Mutational analysis of a nanobody interface with Imm1

The binder, a nanobody, covered a surface of the Micromonosporaceae immunity protein Imm1 formed mainly by its N-terminal strands, the glycine-rich loop between them and an adjacent helix. All structures and binding effects described here were computed rather than measured.

Target sequence: MTEIVWGGGAGESAFVTAASVRSVLVELDRSAVAFPFIAEVVIENGDSLGIALGRVKSVLNFVSASKKPPYLASEGRSPAAGDGVVRFDYFGSATEFPSWQEIPMSDAMDAVCNFVATGVRPDSVAWTEV

Starting binder sequence: DVQLVESGGGLVQPGGSLRLSCAASGFTLSDAPAGWFRQAPGKEREFIGSITRRSGSTFYAVSEKGRFTISRDNSKNTLYLQMNSLRPEDTAVYYCAAAIKRGDERVYYWGQGTLVTVSS

Modelled complex:
Amino acid sequence: MTEIVWGGGAGESAFVTAASVRSVLVELDRSAVAFPFIAEVVIENGDSLGIALGRVKSVLNFVSASKKPPYLASEGRSPAAGDGVVRFDYFGSATEFPSWQEIPMSDAMDAVCNFVATGVRPDSVAWTEV
Amino acid sequence: DVQLVESGGGLVQPGGSLRLSCAASGFTLSDAPAGWFRQAPGKEREFIGSITRRSGSTFYAVSEKGRFTISRDNSKNTLYLQMNSLRPEDTAVYYCAAAIKRGDERVYYWGQGTLVTVSS
């Protein structure tokens, strides 16, 4: 059973499945336009995939069930090329991410759908340790 | 002790309606995400829809468009599934579930199920 979580400590959560998660992400993304935020998708084994919503581009973060390193972020461009930041609310904290982590929102949503369906970190995204 | 108990299942004619109840005890239902699932004979368990903790927003599987409605009555600590326009293919055991966070751990609770039979 998979959950999606957003809004911080006393925030929101809901069950999702492979069949429902895209429609949920689309709804949350629309609601995030005024105040961009990160949602976390947590599968049964405790692995989690964070997706940034509310912007044209997204950032993904992967954390294993152990909650221990390595922590992985999407790599949209070479880290050496990035000198900009993007901002999202991360469970109540305004958080900056290097812009080289940004990927198209459609690629981010496809990756989350794949993660929910397979239970495996999606290989359609380039990952770097952070 | 945490418990979920479904009720309201039974025999209904095609085109009919049923309201299923899921009474929760041992925790506050609005503090947990909850949802409805079903399992038809010989099939895998199927997600119907979920309700968010706190706000009570609802999300449904695409296949259940417009026929089923999930609601929660916090004063009765009870989750509901209103099923309309029932069809023979809706025959299944219906389950409610909730996810409860205890510290860093998520614990999933399931009811024992209630049988719905839609017979022409």

Numbering is sequential along each chain and follows no antibody scheme. Residues belong to the binder unless marked as the target's. Each trial was built on and compared with the working design, the best so far.

Trial 1. Ala34→Val in CDR1 was paired with Arg53→Leu in CDR2. Ala34 had grazed target Phe15, while Arg53 touched target Ala10 and Glu12 and hydrogen-bonded to the target backbone at Gly11 and Ser13. The variant ranked worse and could not be placed reliably. Losing arginine's side-chain hydrogen bond may have contributed.

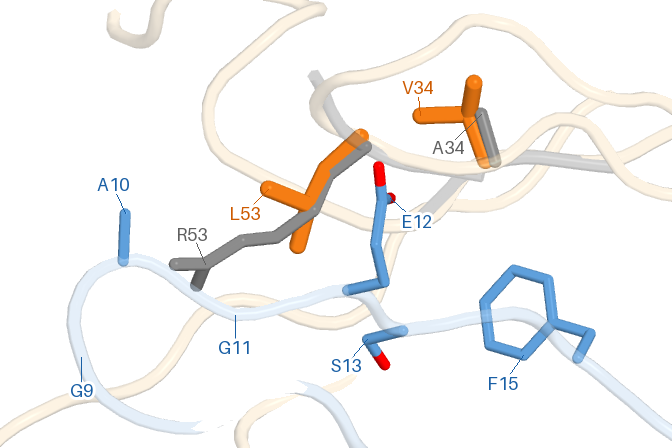
Ala34→Val and Arg53→Leu near target Gly11, Ser13 and Phe15, with old side chains gray, new ones orange and target residues blue. Each close-up shows one of several predicted models, with close polar atoms joined by dashes; only those that persist from model to model count as bonds in the text.

Trial 2. Ser55→Thr in CDR2 accompanied Tyr108→Gly in CDR3. Ser55 had hydrogen-bonded to target Glu12, and Tyr108 lay against target Met1 and Phe15. Computed binding went down. No dependable complex emerged, though glycine presumably left those hydrophobic side chains less covered.

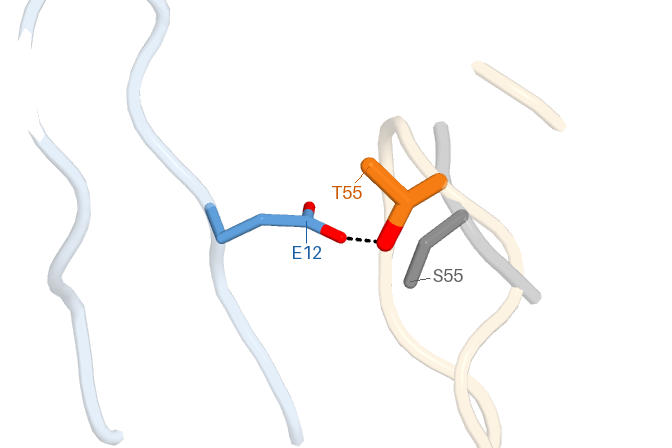
Ser55→Thr beside target Glu12.

Trial 3. Ser50→Phe (CDR2) was combined with Arg106→Leu (CDR3). Ser50 had touched target Phe15 and hydrogen-bonded to its backbone; Arg106 met target Val42 and formed a salt bridge with target Glu3. Predicted affinity was far lower, and the binding geometry uncertain. Neither hydrophobic replacement could supply the original polar interaction, a plausible cause.

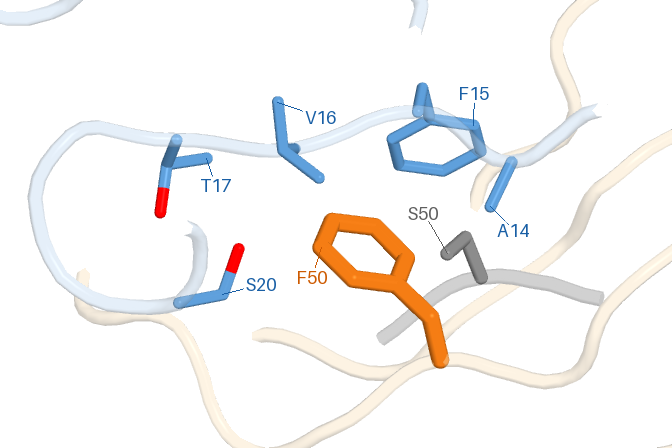
Ser50→Phe near target Ala14, Phe15 and Thr17.

Trial 4. Pro33→Trp changed a CDR1 residue resting against target Glu3, Ser13 and Ala14, while Arg53→Asn shortened the side chain bonded to target Gly11. The pair was predicted to weaken binding. The new contacts were unresolved, but crowding by tryptophan or asparagine's shorter reach could have been responsible.

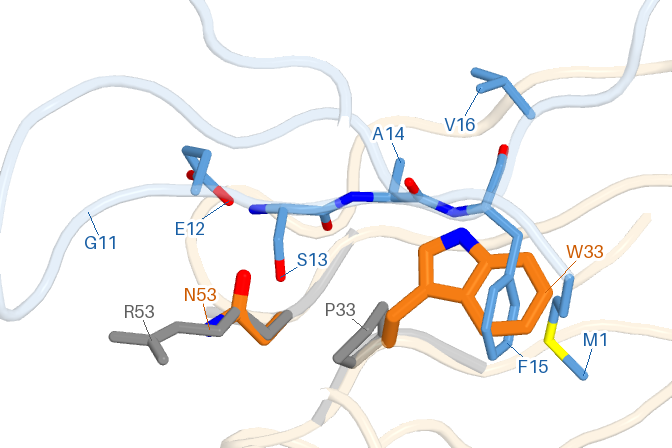
Pro33→Trp and Arg53→Asn, overlaid on the working design's pose, near target Gly11, Ser13 and Ala14.

Trial 5. Ala34→Ile enlarged a residue in marginal contact with target Phe15. The modelled interface deteriorated. Isoleucine also only grazed that ring. The Arg54 backbone gained a hydrogen bond to target Glu12, but Thr52, Arg53 and Arg106 lost packing against target Ser13, Glu12 and Val42, respectively, suggesting that the bulk displaced neighbouring loops.

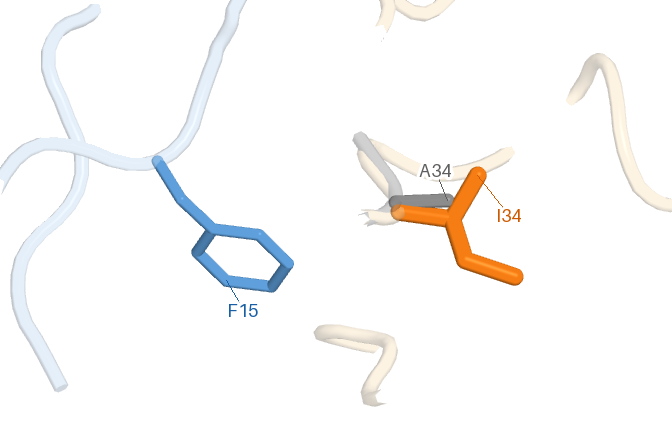
Ala34→Ile beside target Phe15.

Trial 6. Pro33→Ser replaced the ring lying against target Glu3, Ser13 and Ala14. Computed binding went up, and this became the working design. Serine hydrogen-bonded to target Glu3, Ser13 and the Ala14 backbone, and also touched target Phe15. Its small hydroxyl side chain probably satisfied polar groups that proline could only cover.

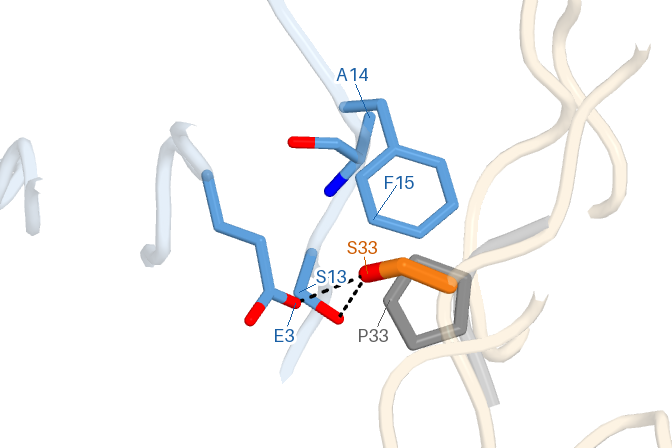
Pro33→Ser among target Glu3, Ser13, Ala14 and Phe15.

Trial 7. Tyr108→Lys exchanged a residue that now touched target Met1, Phe15 and Glu44 and hydrogen-bonded to the target's Met1 backbone. Predicted affinity was essentially unchanged, and tyrosine stayed. Lysine still touched target Met1 and formed a salt bridge with target Glu44, perhaps offsetting the lost ring packing and hydrogen bond.

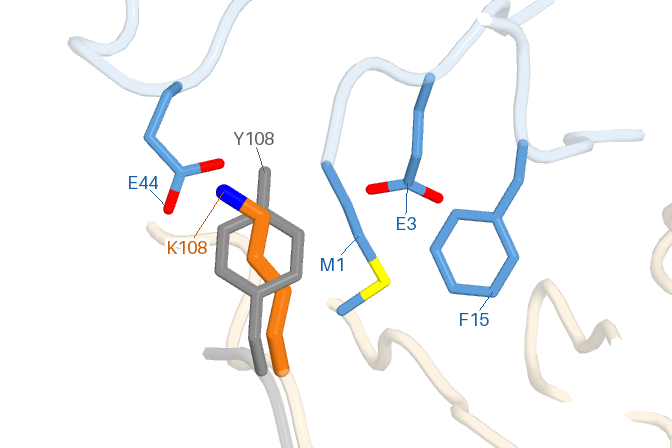
Tyr108→Lys near target Met1, Phe15 and Glu44.

Trial 8. Arg54→Trp altered a CDR2 residue that touched target Ala10 and hydrogen-bonded to its backbone. The variant ranked about the same and was not kept. Tryptophan merely brushed target Glu12, but new packing of Phe47 against target Phe15 and Arg53 against target Glu12 may have compensated.

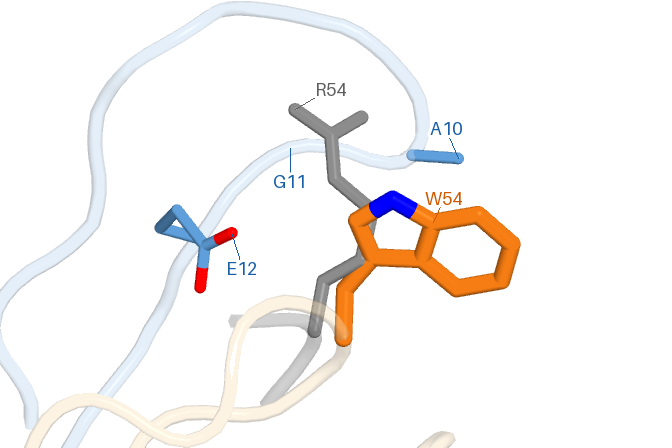
Arg54→Trp beside target Ala10, Gly11 and Glu12.

Trial 9. Arg53→Phe and Arg54→Lys replaced the arginines bonded to the target backbone at Ala10, Gly11 and Ser13. Computed binding went down sharply, leaving no trustworthy arrangement. Phenylalanine's side chain lacks a hydrogen-bond donor, which may have loosened the hold on this loop, although neither mutation was tested alone.

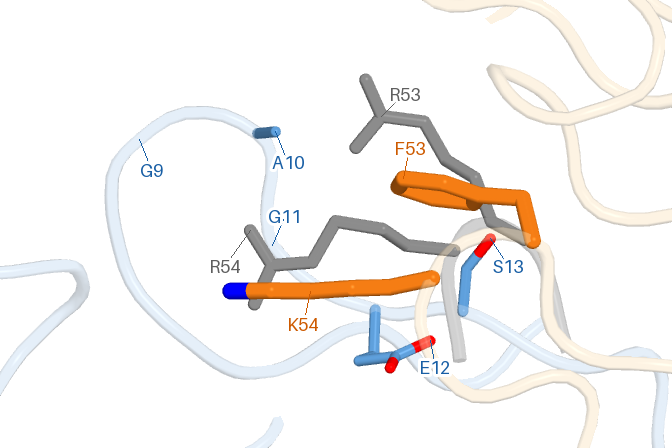
Arg53→Phe and Arg54→Lys along target Gly9 to Ser13.

Trial 10. Phe59→Tyr (CDR2) came with Ala99→Ile (CDR3). Phe59 had contacted target Ala14, Val24 and Glu27; Ala99 met target Glu3 and Phe15. Computed binding held steady, and neither mutation was retained. Isoleucine additionally reached target Met1, whereas tyrosine lost target Glu27 and Tyr108 lost its hydrogen bond. Gains and losses possibly cancelled.

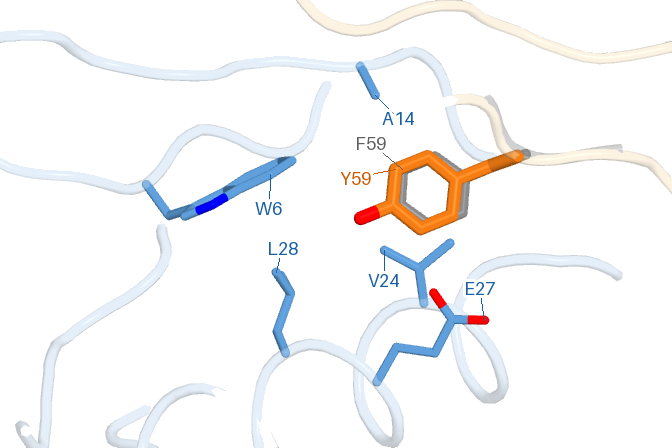
Phe59→Tyr near target Trp6, Ala14, Val24 and Glu27.

Trial 11. Ala99→Leu lengthened the side chain facing target Glu3 and Phe15. Predicted affinity was lower. Leucine reached no new partner, and Arg106 lost packing against target Glu3. That loss also occurred in trial 10, so it did not readily explain the result.

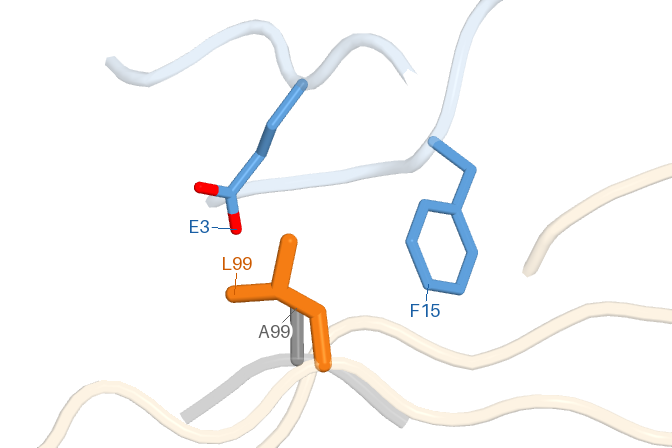
Ala99→Leu beside target Glu3 and Phe15.

Trial 12. Ser33→Met removed the hydroxyl bonded to target Glu3, Ser13 and Ala14, while Ile51→Ser changed a CDR2 residue that skimmed target Ser13. The variant ranked far worse, with no reliable placement. Lost hydrogen bonds at position 33 or poorer internal support for CDR2 could account for this.

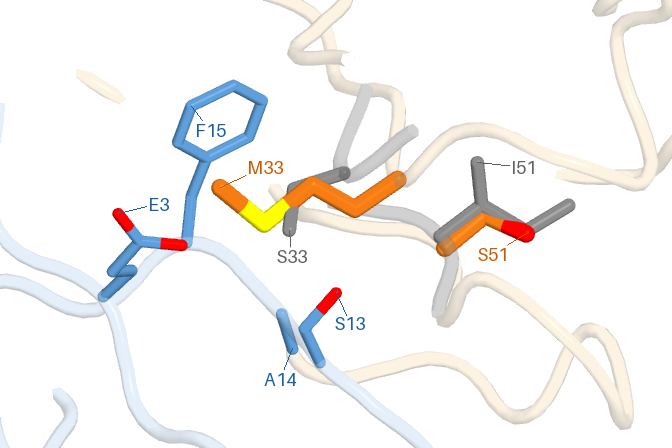
Ser33→Met and Ile51→Ser near target Glu3, Ser13 and Ala14.

Trial 13. Arg53→Leu, now alone, replaced the residue bonded to the target backbone at Gly11 and Ser13. It was predicted to weaken binding. Leucine lay against target Glu12 and Ser13 without those bonds, and Tyr108 lost its bond to target Met1. Arginine's side chain may therefore have helped align the two backbones.

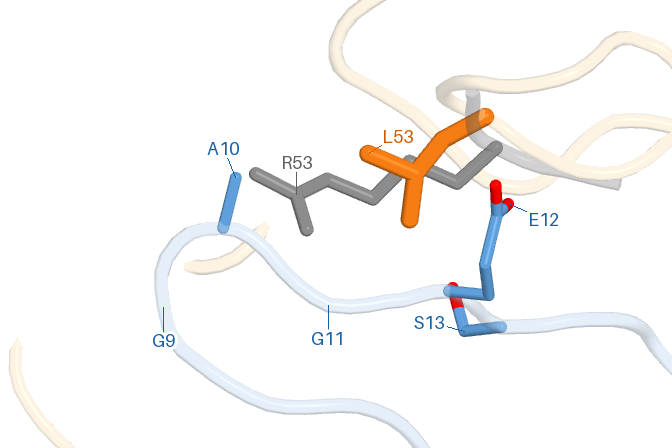
Arg53→Leu near target Gly11, Glu12 and Ser13.

Trial 14. Ser50→Met and Tyr108→Val changed the serine bonded to the target's Phe15 backbone and the ring covering target Met1, Phe15 and Glu44. Predicted affinity was much lower, and contacts could not be assigned. Methionine lacks serine's hydroxyl and valine lacks tyrosine's reach; either may have mattered.

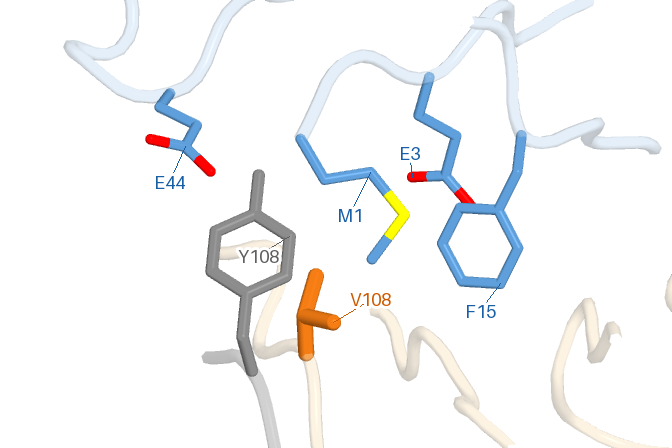
Tyr108→Val near target Met1, Phe15 and Glu44.

Trial 15. Arg54→Asn was paired with Lys101→Arg in CDR3. Arg54 had bonded to the target's Ala10 backbone, whereas Lys101 had no persistent partner on the target. The modelled interface improved, and both mutations entered the working design. Asparagine hydrogen-bonded to the target backbone at Ala10 and Gly11, and Phe47, Thr52 and Arg53 gained packing. Arg101 remained unengaged, making asparagine the likelier contributor, though this was not isolated.

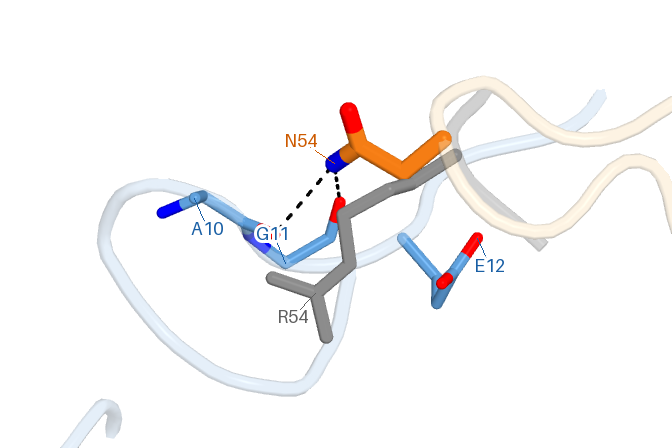
Arg54→Asn beside target Ala10, Gly11 and Glu12.

Trial 16. Ala98→Lys altered a CDR3 residue that scarcely reached target Phe15. The modelled interface deteriorated greatly. Lysine's contact was equally marginal. Asn54 gained a backbone hydrogen bond to target Glu12, but Thr52 and Ala97 lost packing against target Ser13 and Phe15, respectively. A long, charged side chain may have distorted the base of CDR3.

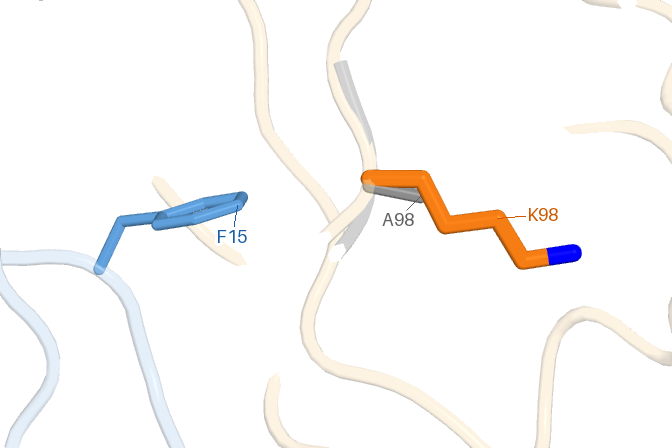
Ala98→Lys beside target Phe15.

Trial 17. Ser33→His and Asn54→Trp introduced rings where serine had bonded to target Glu3, Ser13 and Ala14, and asparagine to target Ala10 and Gly11. Computed binding went down steeply, with no well-defined complex. Because tryptophan was tolerated at position 54 in trial 8, crowding by histidine seemed plausible, alongside loss of asparagine's bonds.

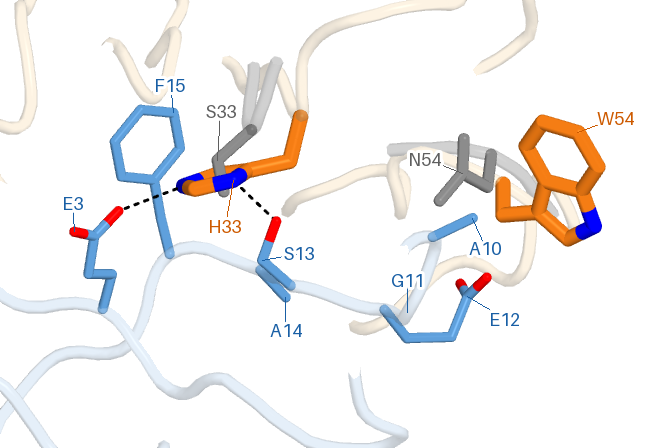
Ser33→His and Asn54→Trp near target Glu3, Ala10, Gly11 and Ser13.

Trial 18. Ser50→Lys and Ala99→Lys replaced small residues that both touched target Phe15, with Ala99 also meeting target Glu3. The variant ranked far worse, and its position on the target was uncertain. Long, charged side chains probably fitted poorly around the aromatic ring, despite the nearby glutamate.

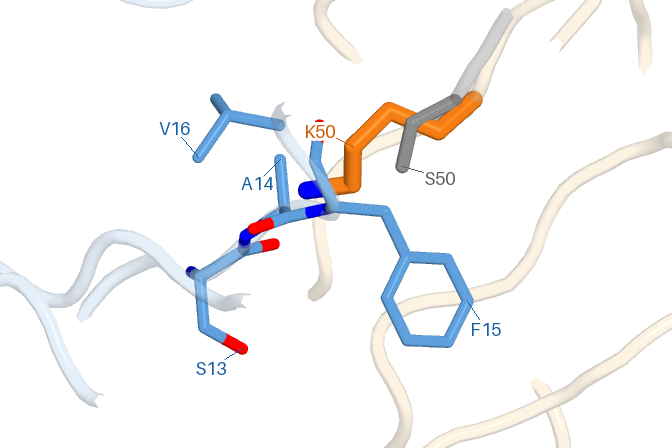
Ser50→Lys, overlaid on the working design's pose, near target Ala14, Phe15 and Val16.

The best design carried Pro33→Ser, Arg54→Asn and Lys101→Arg. It ranked far better than the starting binder, and its interface was predicted with moderate confidence.

Final binder sequence: DVQLVESGGGLVQPGGSLRLSCAASGFTLSDASAGWFRQAPGKEREFIGSITRNSGSTFYAVSEKGRFTISRDNSKNTLYLQMNSLRPEDTAVYYCAAAIRRGDERVYYWGQGTLVTVSS

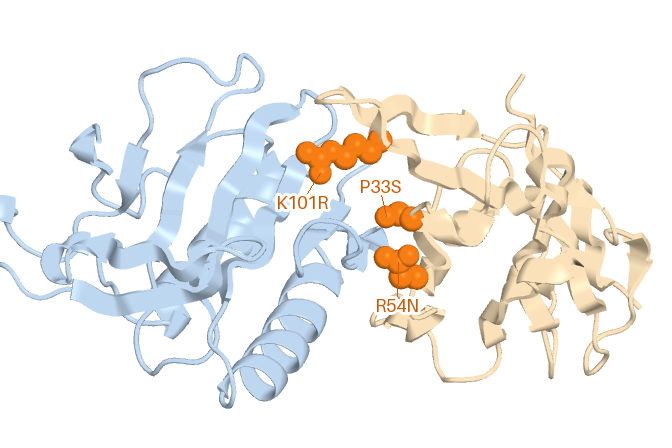
The final complex, with the target pale blue, the binder pale orange and side chains that differ from the start as orange spheres.

Overall, the predictions favored polar side chains that hydrogen-bonded along the target's exposed stretch from Ala10 to Phe15. Small serines at positions 33 and 50 engaged the strand, Arg53 and Asn54 held the loop backbone, and Thr52 and Ser55 bonded to target Glu12. Target Glu3 was met by Ser33 and the positive charge of Arg106.

Hydrophobic contacts surrounded this network: Phe37, Phe47, Ala97, Ala99, Tyr108 and Trp110 together covered target Met1 and Phe15, while Phe59 lay against target Trp6, Ala14 and Val24. Position 108 accepted tyrosine or lysine, both long enough to reach target Met1. The predictions disfavored leucine at 53 or 99, isoleucine at 34 and lysine at 98. Every variant with a bulky residue at 33 or 50, or a short one at 108, also ranked worse, although each carried a second mutation.